# Substitutions in a nanobody modeled against a DUF1844 domain-containing protein

The target, from unclassified Candidatus Omnitrophota and possibly one domain of the protein, is: MFISSLSMQAMIAMGKLQNPVTNKTEKNMGQAKYLIDTLGILKEKTKGNLDKDEESILEDSLFNLRMAYVEEKEK

The starting nanobody (VHH) is: QVQLVESGGGLVQAGGSLRLSCAASGFTISRRNPYWYRQAPGKEREWVAAIFSSFGVTEYADSVKGRFTISRDNAKNTVYLQMNSLKPEDTAVYYCYVVGPSGYWGQGTQVTVSA

The site is mostly helical, combining the target's Met8, Met11 and residues between Ile57 and Glu71 with a loop bearing Lys16, Leu17 and Gln18. All three binder CDRs and framework residues Tyr37 and Trp47 contact it. Numbering is sequential along each chain rather than following an antibody scheme. The structures are modeled, so every effect on binding is a prediction, not a measurement.

## Candidate 1: G103Y

Carrying G103Y, the binder is predicted to be greatly impaired relative to the current lead, here the starting design. Gly103 in CDR3 only grazes the target's Glu71. The tyrosine variant has no reliable pose, so any crowding by its ring is conjecture.

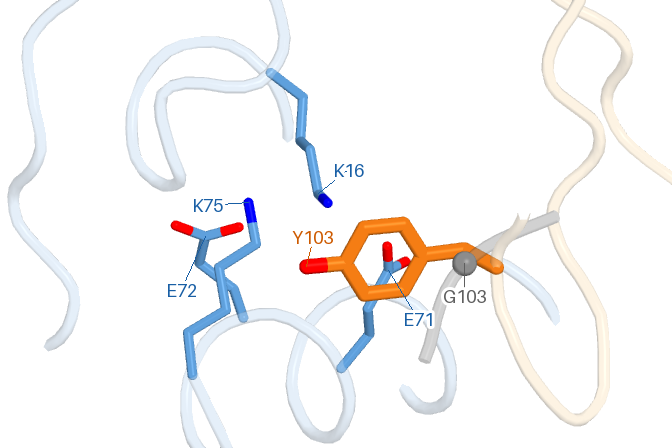
G103Y laid onto the earlier pose near target Lys16, Glu71 and Lys75, with the old side chain gray, the new one orange and target residues blue. Here and below, any dashes link polar atoms that lie close in one sampled model; a bond that most other predictions lack is treated as absent in the text.

## Candidate 2: G103N

If G103N is made, binding is likely to be far poorer. The slight contact with target Glu71 again gives way to an uncertain pose. Since a smaller, polar side chain also fares badly, glycine's compactness or backbone freedom may matter.

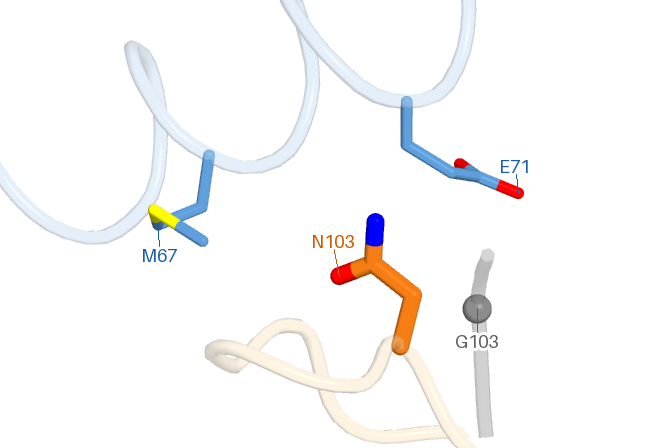
G103N with target Met67 and Glu71.

## Candidate 3: V99P

Predicted binding under V99P is severely impaired. Val99 in CDR3 rests against the target's Asn64, Met67 and Ala68, whereas the proline variant cannot be placed with confidence. Proline restricts the backbone and removes an amide hydrogen, which may distort the loop.

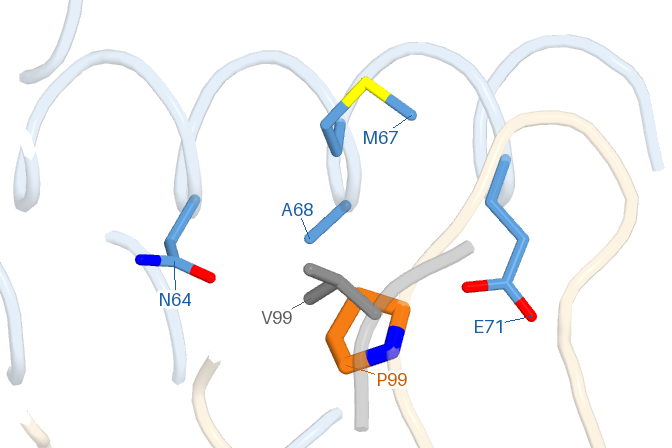
V99P with target Asn64, Met67, Ala68 and Glu71.

## Candidate 4: R32K

R32K is expected to destabilize the complex greatly. Arg32 in CDR1 lies against the target's Phe63, and no dependable pose emerges with lysine. Both residues are positive, so charge alone appears insufficient.

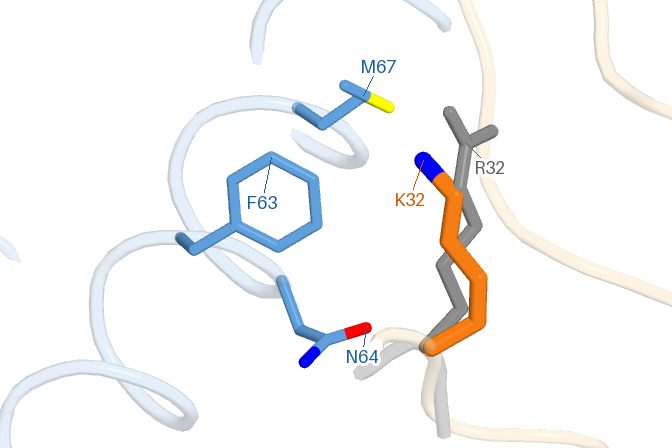
R32K laid onto the earlier pose beside target Phe63, Asn64 and Met67.

## Candidate 5: S30G

With S30G, the binder is predicted to grip the target better. Neither serine nor glycine at this CDR1 position makes a lasting contact. Elsewhere, binder Ser54 loses its hydrogen bond to target Asp60, and Val99 its packing with target Asn64. The contacts do not explain the gain, though glycine may ease the loop's conformation. S30G is carried forward.

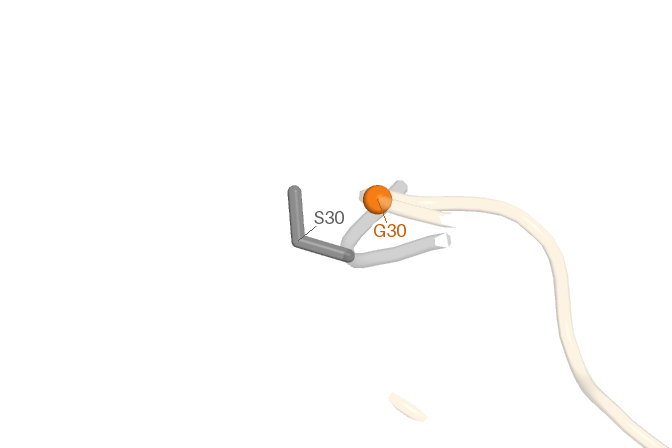
S30G, with no target residue near enough to draw.

## Candidate 6: Y35W

Carrying Y35W, the binder is computed to bind less well than the current lead. Tryptophan, like Tyr35 in CDR1, meets the target's Met11 and Leu17, but binder Trp47 stops packing against target Gln18. The larger ring may disturb its neighbors while reaching no new partner.

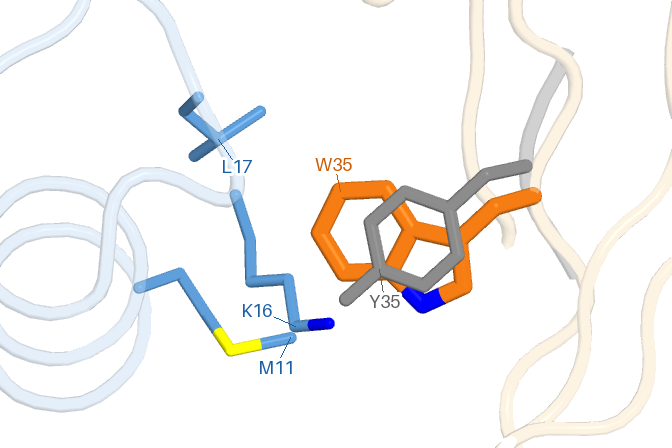
Y35W with target Met11, Lys16 and Leu17.

## Candidate 7: S102A

If S102A is made, binding is likely to be comparable. Serine and alanine at this CDR3 position both just brush the target's Glu71, suggesting that the hydroxyl contributes little. The current lead retains serine.

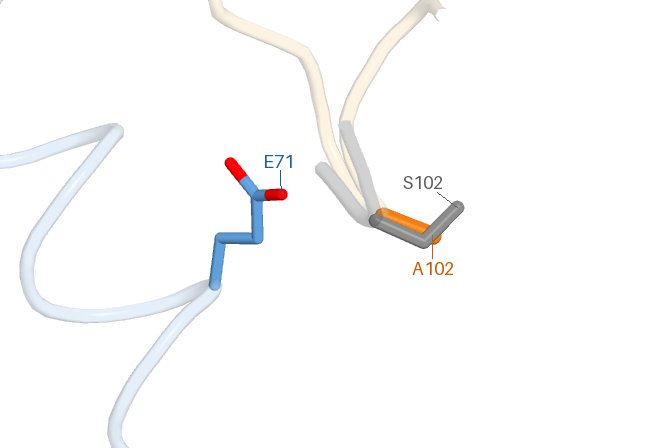
S102A with target Glu71.

## Candidate 8: N33W

Predicted binding under N33W is improved. Asn33 in CDR1 contacts only the target's Asn64. Tryptophan preserves that packing and the backbone hydrogen bond while also reaching target Met11 and Ser61, so its broad ring plausibly fills space between the helices.

Binder Phe52, Val57 and Tyr97 also gain packing against target Leu17, Met8 and Lys16, respectively. N33W joins S30G in the current lead.

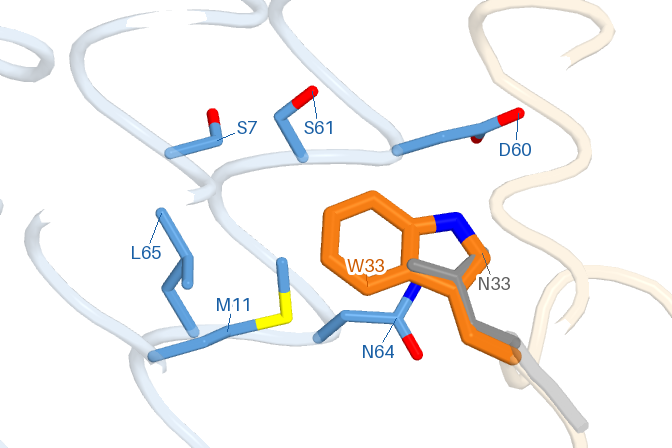
N33W with target Met11, Ser61, Asn64 and their neighbors.

## Candidate 9: G103R

G103R is expected to destabilize the complex substantially. Unlike glycine, arginine packs against the target's Glu71 and Lys75 and forms a salt bridge with Glu71, but it brings positive charge close to Lys75. Repulsion may contribute, although the losses with neutral residues point more broadly to a need for glycine.

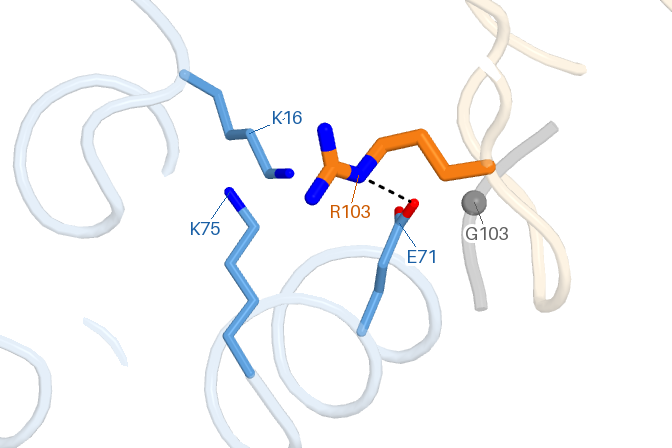
G103R with target Lys16, Glu71 and Lys75.

## Candidate 10: P101V

With P101V, the binder is predicted to grip the target much worse. Pro101 in CDR3 skims the target's Met67, Glu71 and Glu74, and valine skims only the first two. Binder Val57 also leaves target Met8. These modest changes hardly explain the loss, so proline may serve to shape CDR3.

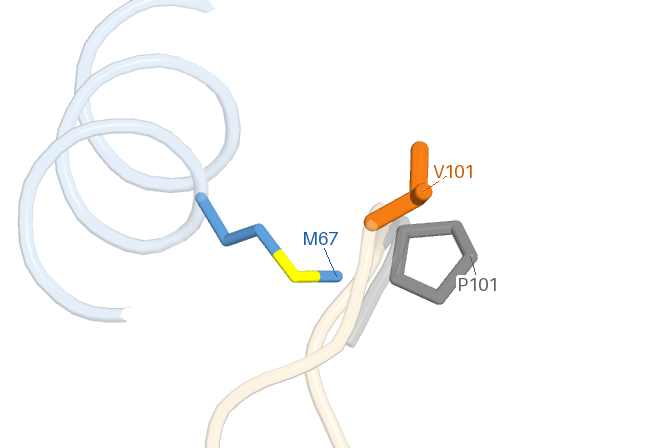
P101V with target Met67.

## Candidate 11: F55S

Carrying F55S, the binder is essentially unchanged in predicted binding. Phe55 in CDR2 covers the target's Ile3, Ser4, Ser7 and Ile57, whereas serine makes no persistent contact. Binder Trp33 picks up target Ser7, perhaps compensating, while Val57 loses target Met8. The phenyl ring appears dispensable, although it remains in the current lead.

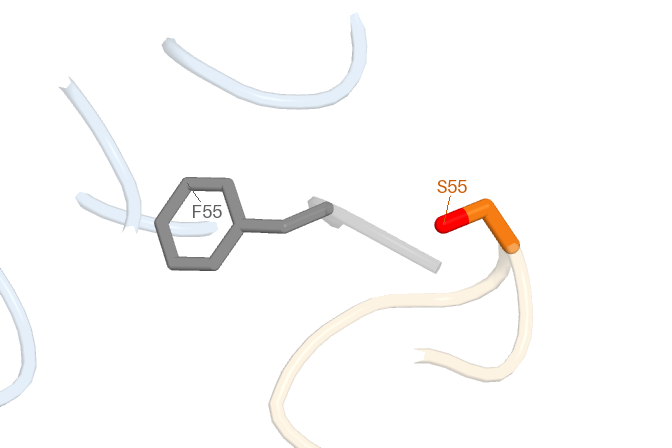
F55S, with the old binder laid onto the new pose and no target residue near enough to draw.

## Candidate 12: F52Y

If F52Y is made, binding is likely to be far poorer. Phe52 in CDR2 touches the target's Met8 and Leu17, but tyrosine keeps only Met8. In CDR3, Val99 loses target Ala68 as Pro101 gains target Met67. The added hydroxyl, held on a rigid ring, may lack a suitable partner among these nonpolar residues.

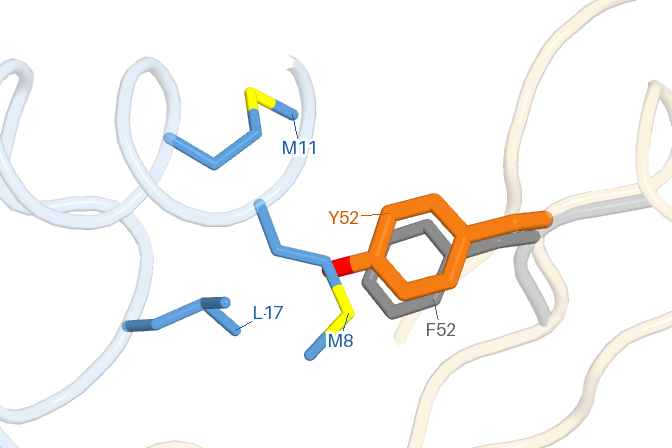
F52Y with target Met8, Met11 and Leu17.

## Candidate 13: R32M

Predicted binding under R32M is severely impaired. Methionine preserves arginine's packing against the target's Phe63. Binder Tyr97 loses packing with target Lys16, while Gly103 gains a backbone hydrogen bond to target Glu71. With neither lysine nor methionine sufficing, arginine's flat, charged guanidinium group may be what matters.

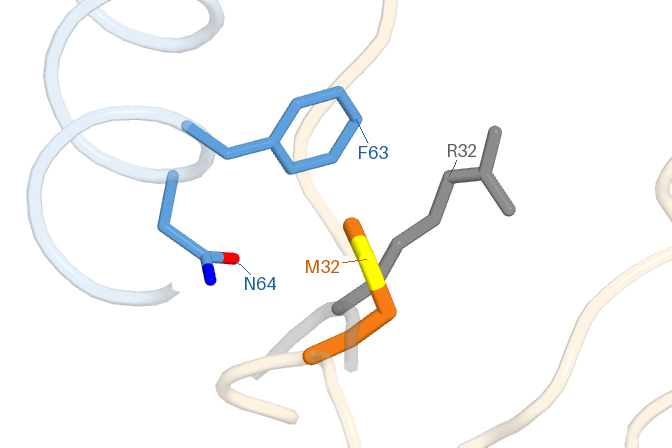
R32M with target Phe63 and Asn64.

## Candidate 14: W33T

W33T is expected to destabilize the complex greatly. Threonine keeps the backbone hydrogen bond to the target's Asn64 and adds another bond to it, but gives up tryptophan's packing against Met11, Ser61 and Asn64. The pose shifts, separating binder Phe52 from target Leu17. As with asparagine, a small polar residue seems a poorer fit than the large ring.

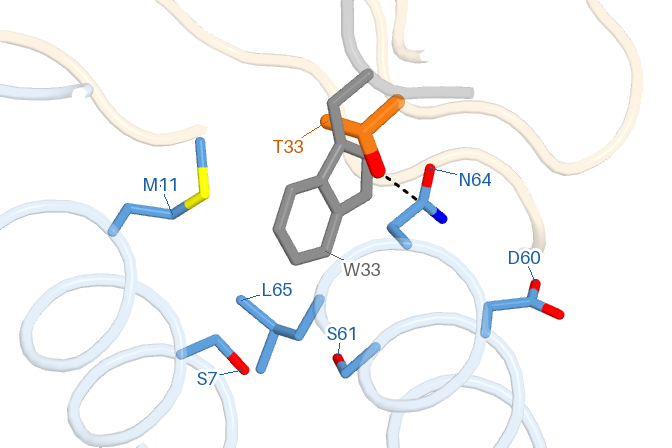
W33T with target Met11, Ser61, Asn64 and their neighbors.

## Candidate 15: F52R

With F52R, the binder is predicted to grip the target about as well. Arginine keeps phenylalanine's contact with the target's Met8, trades Leu17 for Met11, and hydrogen-bonds to Ser4 and Ser7. Tyrosine also loses Leu17, so the difference may be that flexible arginine finds partners for its polar tip. The current lead keeps Phe52.

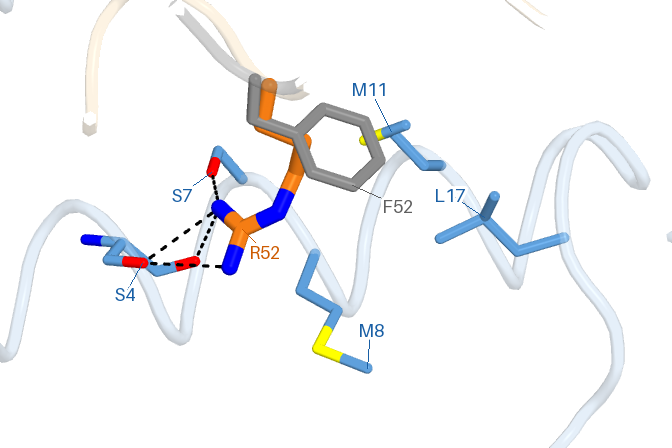
F52R with target Ser4, Ser7, Met8, Met11 and Leu17.

## Candidate 16: G103Y with S30G and N33W

Carrying G103Y, the binder is predicted to be greatly impaired relative to the current lead. Tyrosine now packs against the target's Glu71, which glycine only grazes, but binder Trp47 and Val57 lose packing with target Gln18 and Met8. A side chain here may unsettle the wider fit.

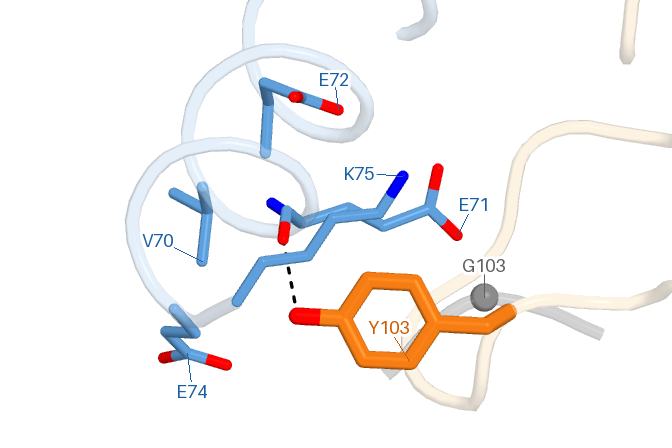
G103Y with target Glu71, Glu74, Lys75 and their neighbors.

## Candidate 17: Y35S

If Y35S is made, binding is likely to be poorer. Tyr35 rests on the target's Leu17 in the current lead, whereas serine holds no contact, and binder Tyr97 loses packing with target Lys16. Taken with Y35W, this suggests that tyrosine's size suits the space.

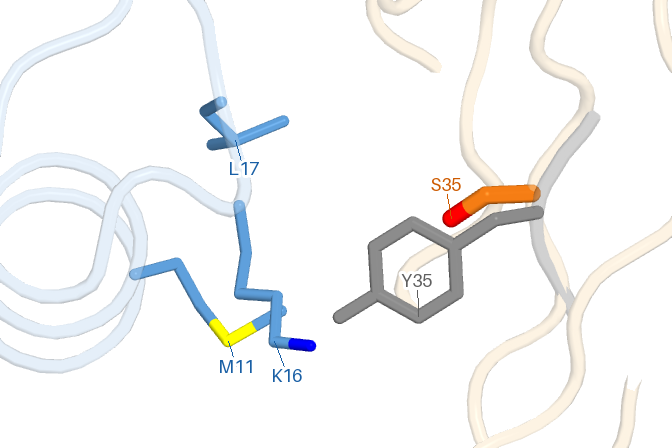
Y35S with target Met11, Lys16 and Leu17.

## Candidate 18: S54P

Predicted binding under S54P is severely impaired. Ser54 in CDR2 lightly touches the target's Ile57, Asp60 and Ser61. Proline packs against Asp60, but neighboring Phe55 withdraws from target Ile3, Ser4 and Ser7. Because F55S tolerates losing those contacts, a strained CDR2 backbone is a likelier explanation.

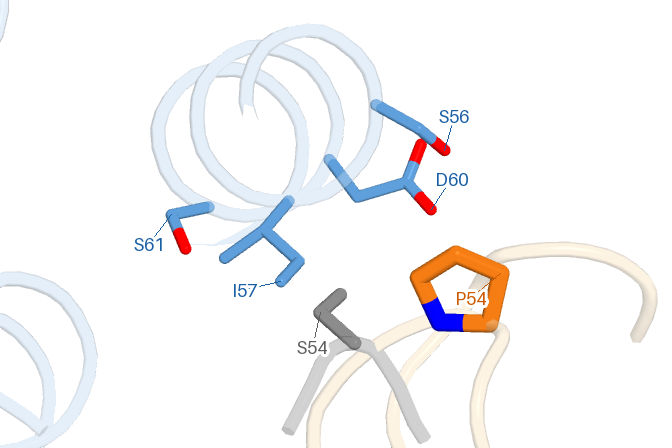
S54P with target Ile57, Asp60 and Ser61.

## The final design and what the target favors

The best design combines S30G and N33W. It is predicted to bind far better than the starting nanobody, with moderate confidence in the modeled interface.

Its sequence is: QVQLVESGGGLVQAGGSLRLSCAASGFTIGRRWPYWYRQAPGKEREWVAAIFSSFGVTEYADSVKGRFTISRDNAKNTVYLQMNSLKPEDTAVYYCYVVGPSGYWGQGTQVTVSA

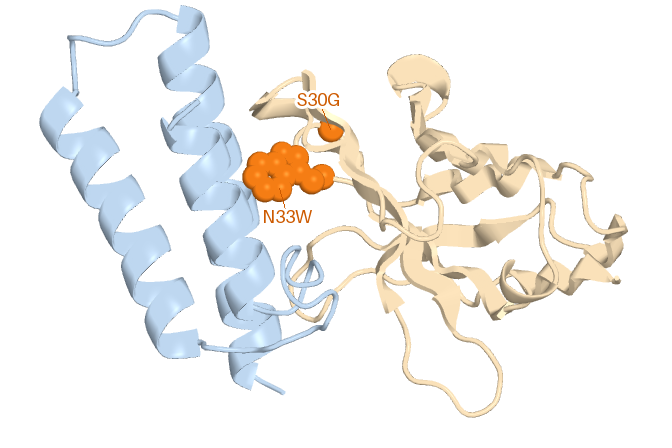
The final complex, with the target pale blue, the binder pale orange and side chains that differ from the start as orange spheres.

The predictions favor a large aromatic residue at binder position 33, spanning the target's Met11, Ser61 and Asn64. They also favor Tyr35 against Leu17, Arg32 against Phe63 and Val99 against Met67 and Ala68. Position 52, beside target Met8, accepts phenylalanine or arginine, while positions 55 and 102 tolerate the small residues tried.

Binder Arg31 forms a salt bridge with target Asp60, Tyr37 and Tyr97 hydrogen-bond to Lys16, Tyr97 also bonds to Glu71, and Trp47 lies against Leu17 and Gln18. These binder positions remain untested.

Gly30, Pro101 and Gly103 are preferred despite little or no contact, probably for reasons of loop shape. The predictions argue against replacing Gly103 or Arg32, introducing proline at 54 or 99, shrinking Trp33, resizing Tyr35 or placing tyrosine at 52.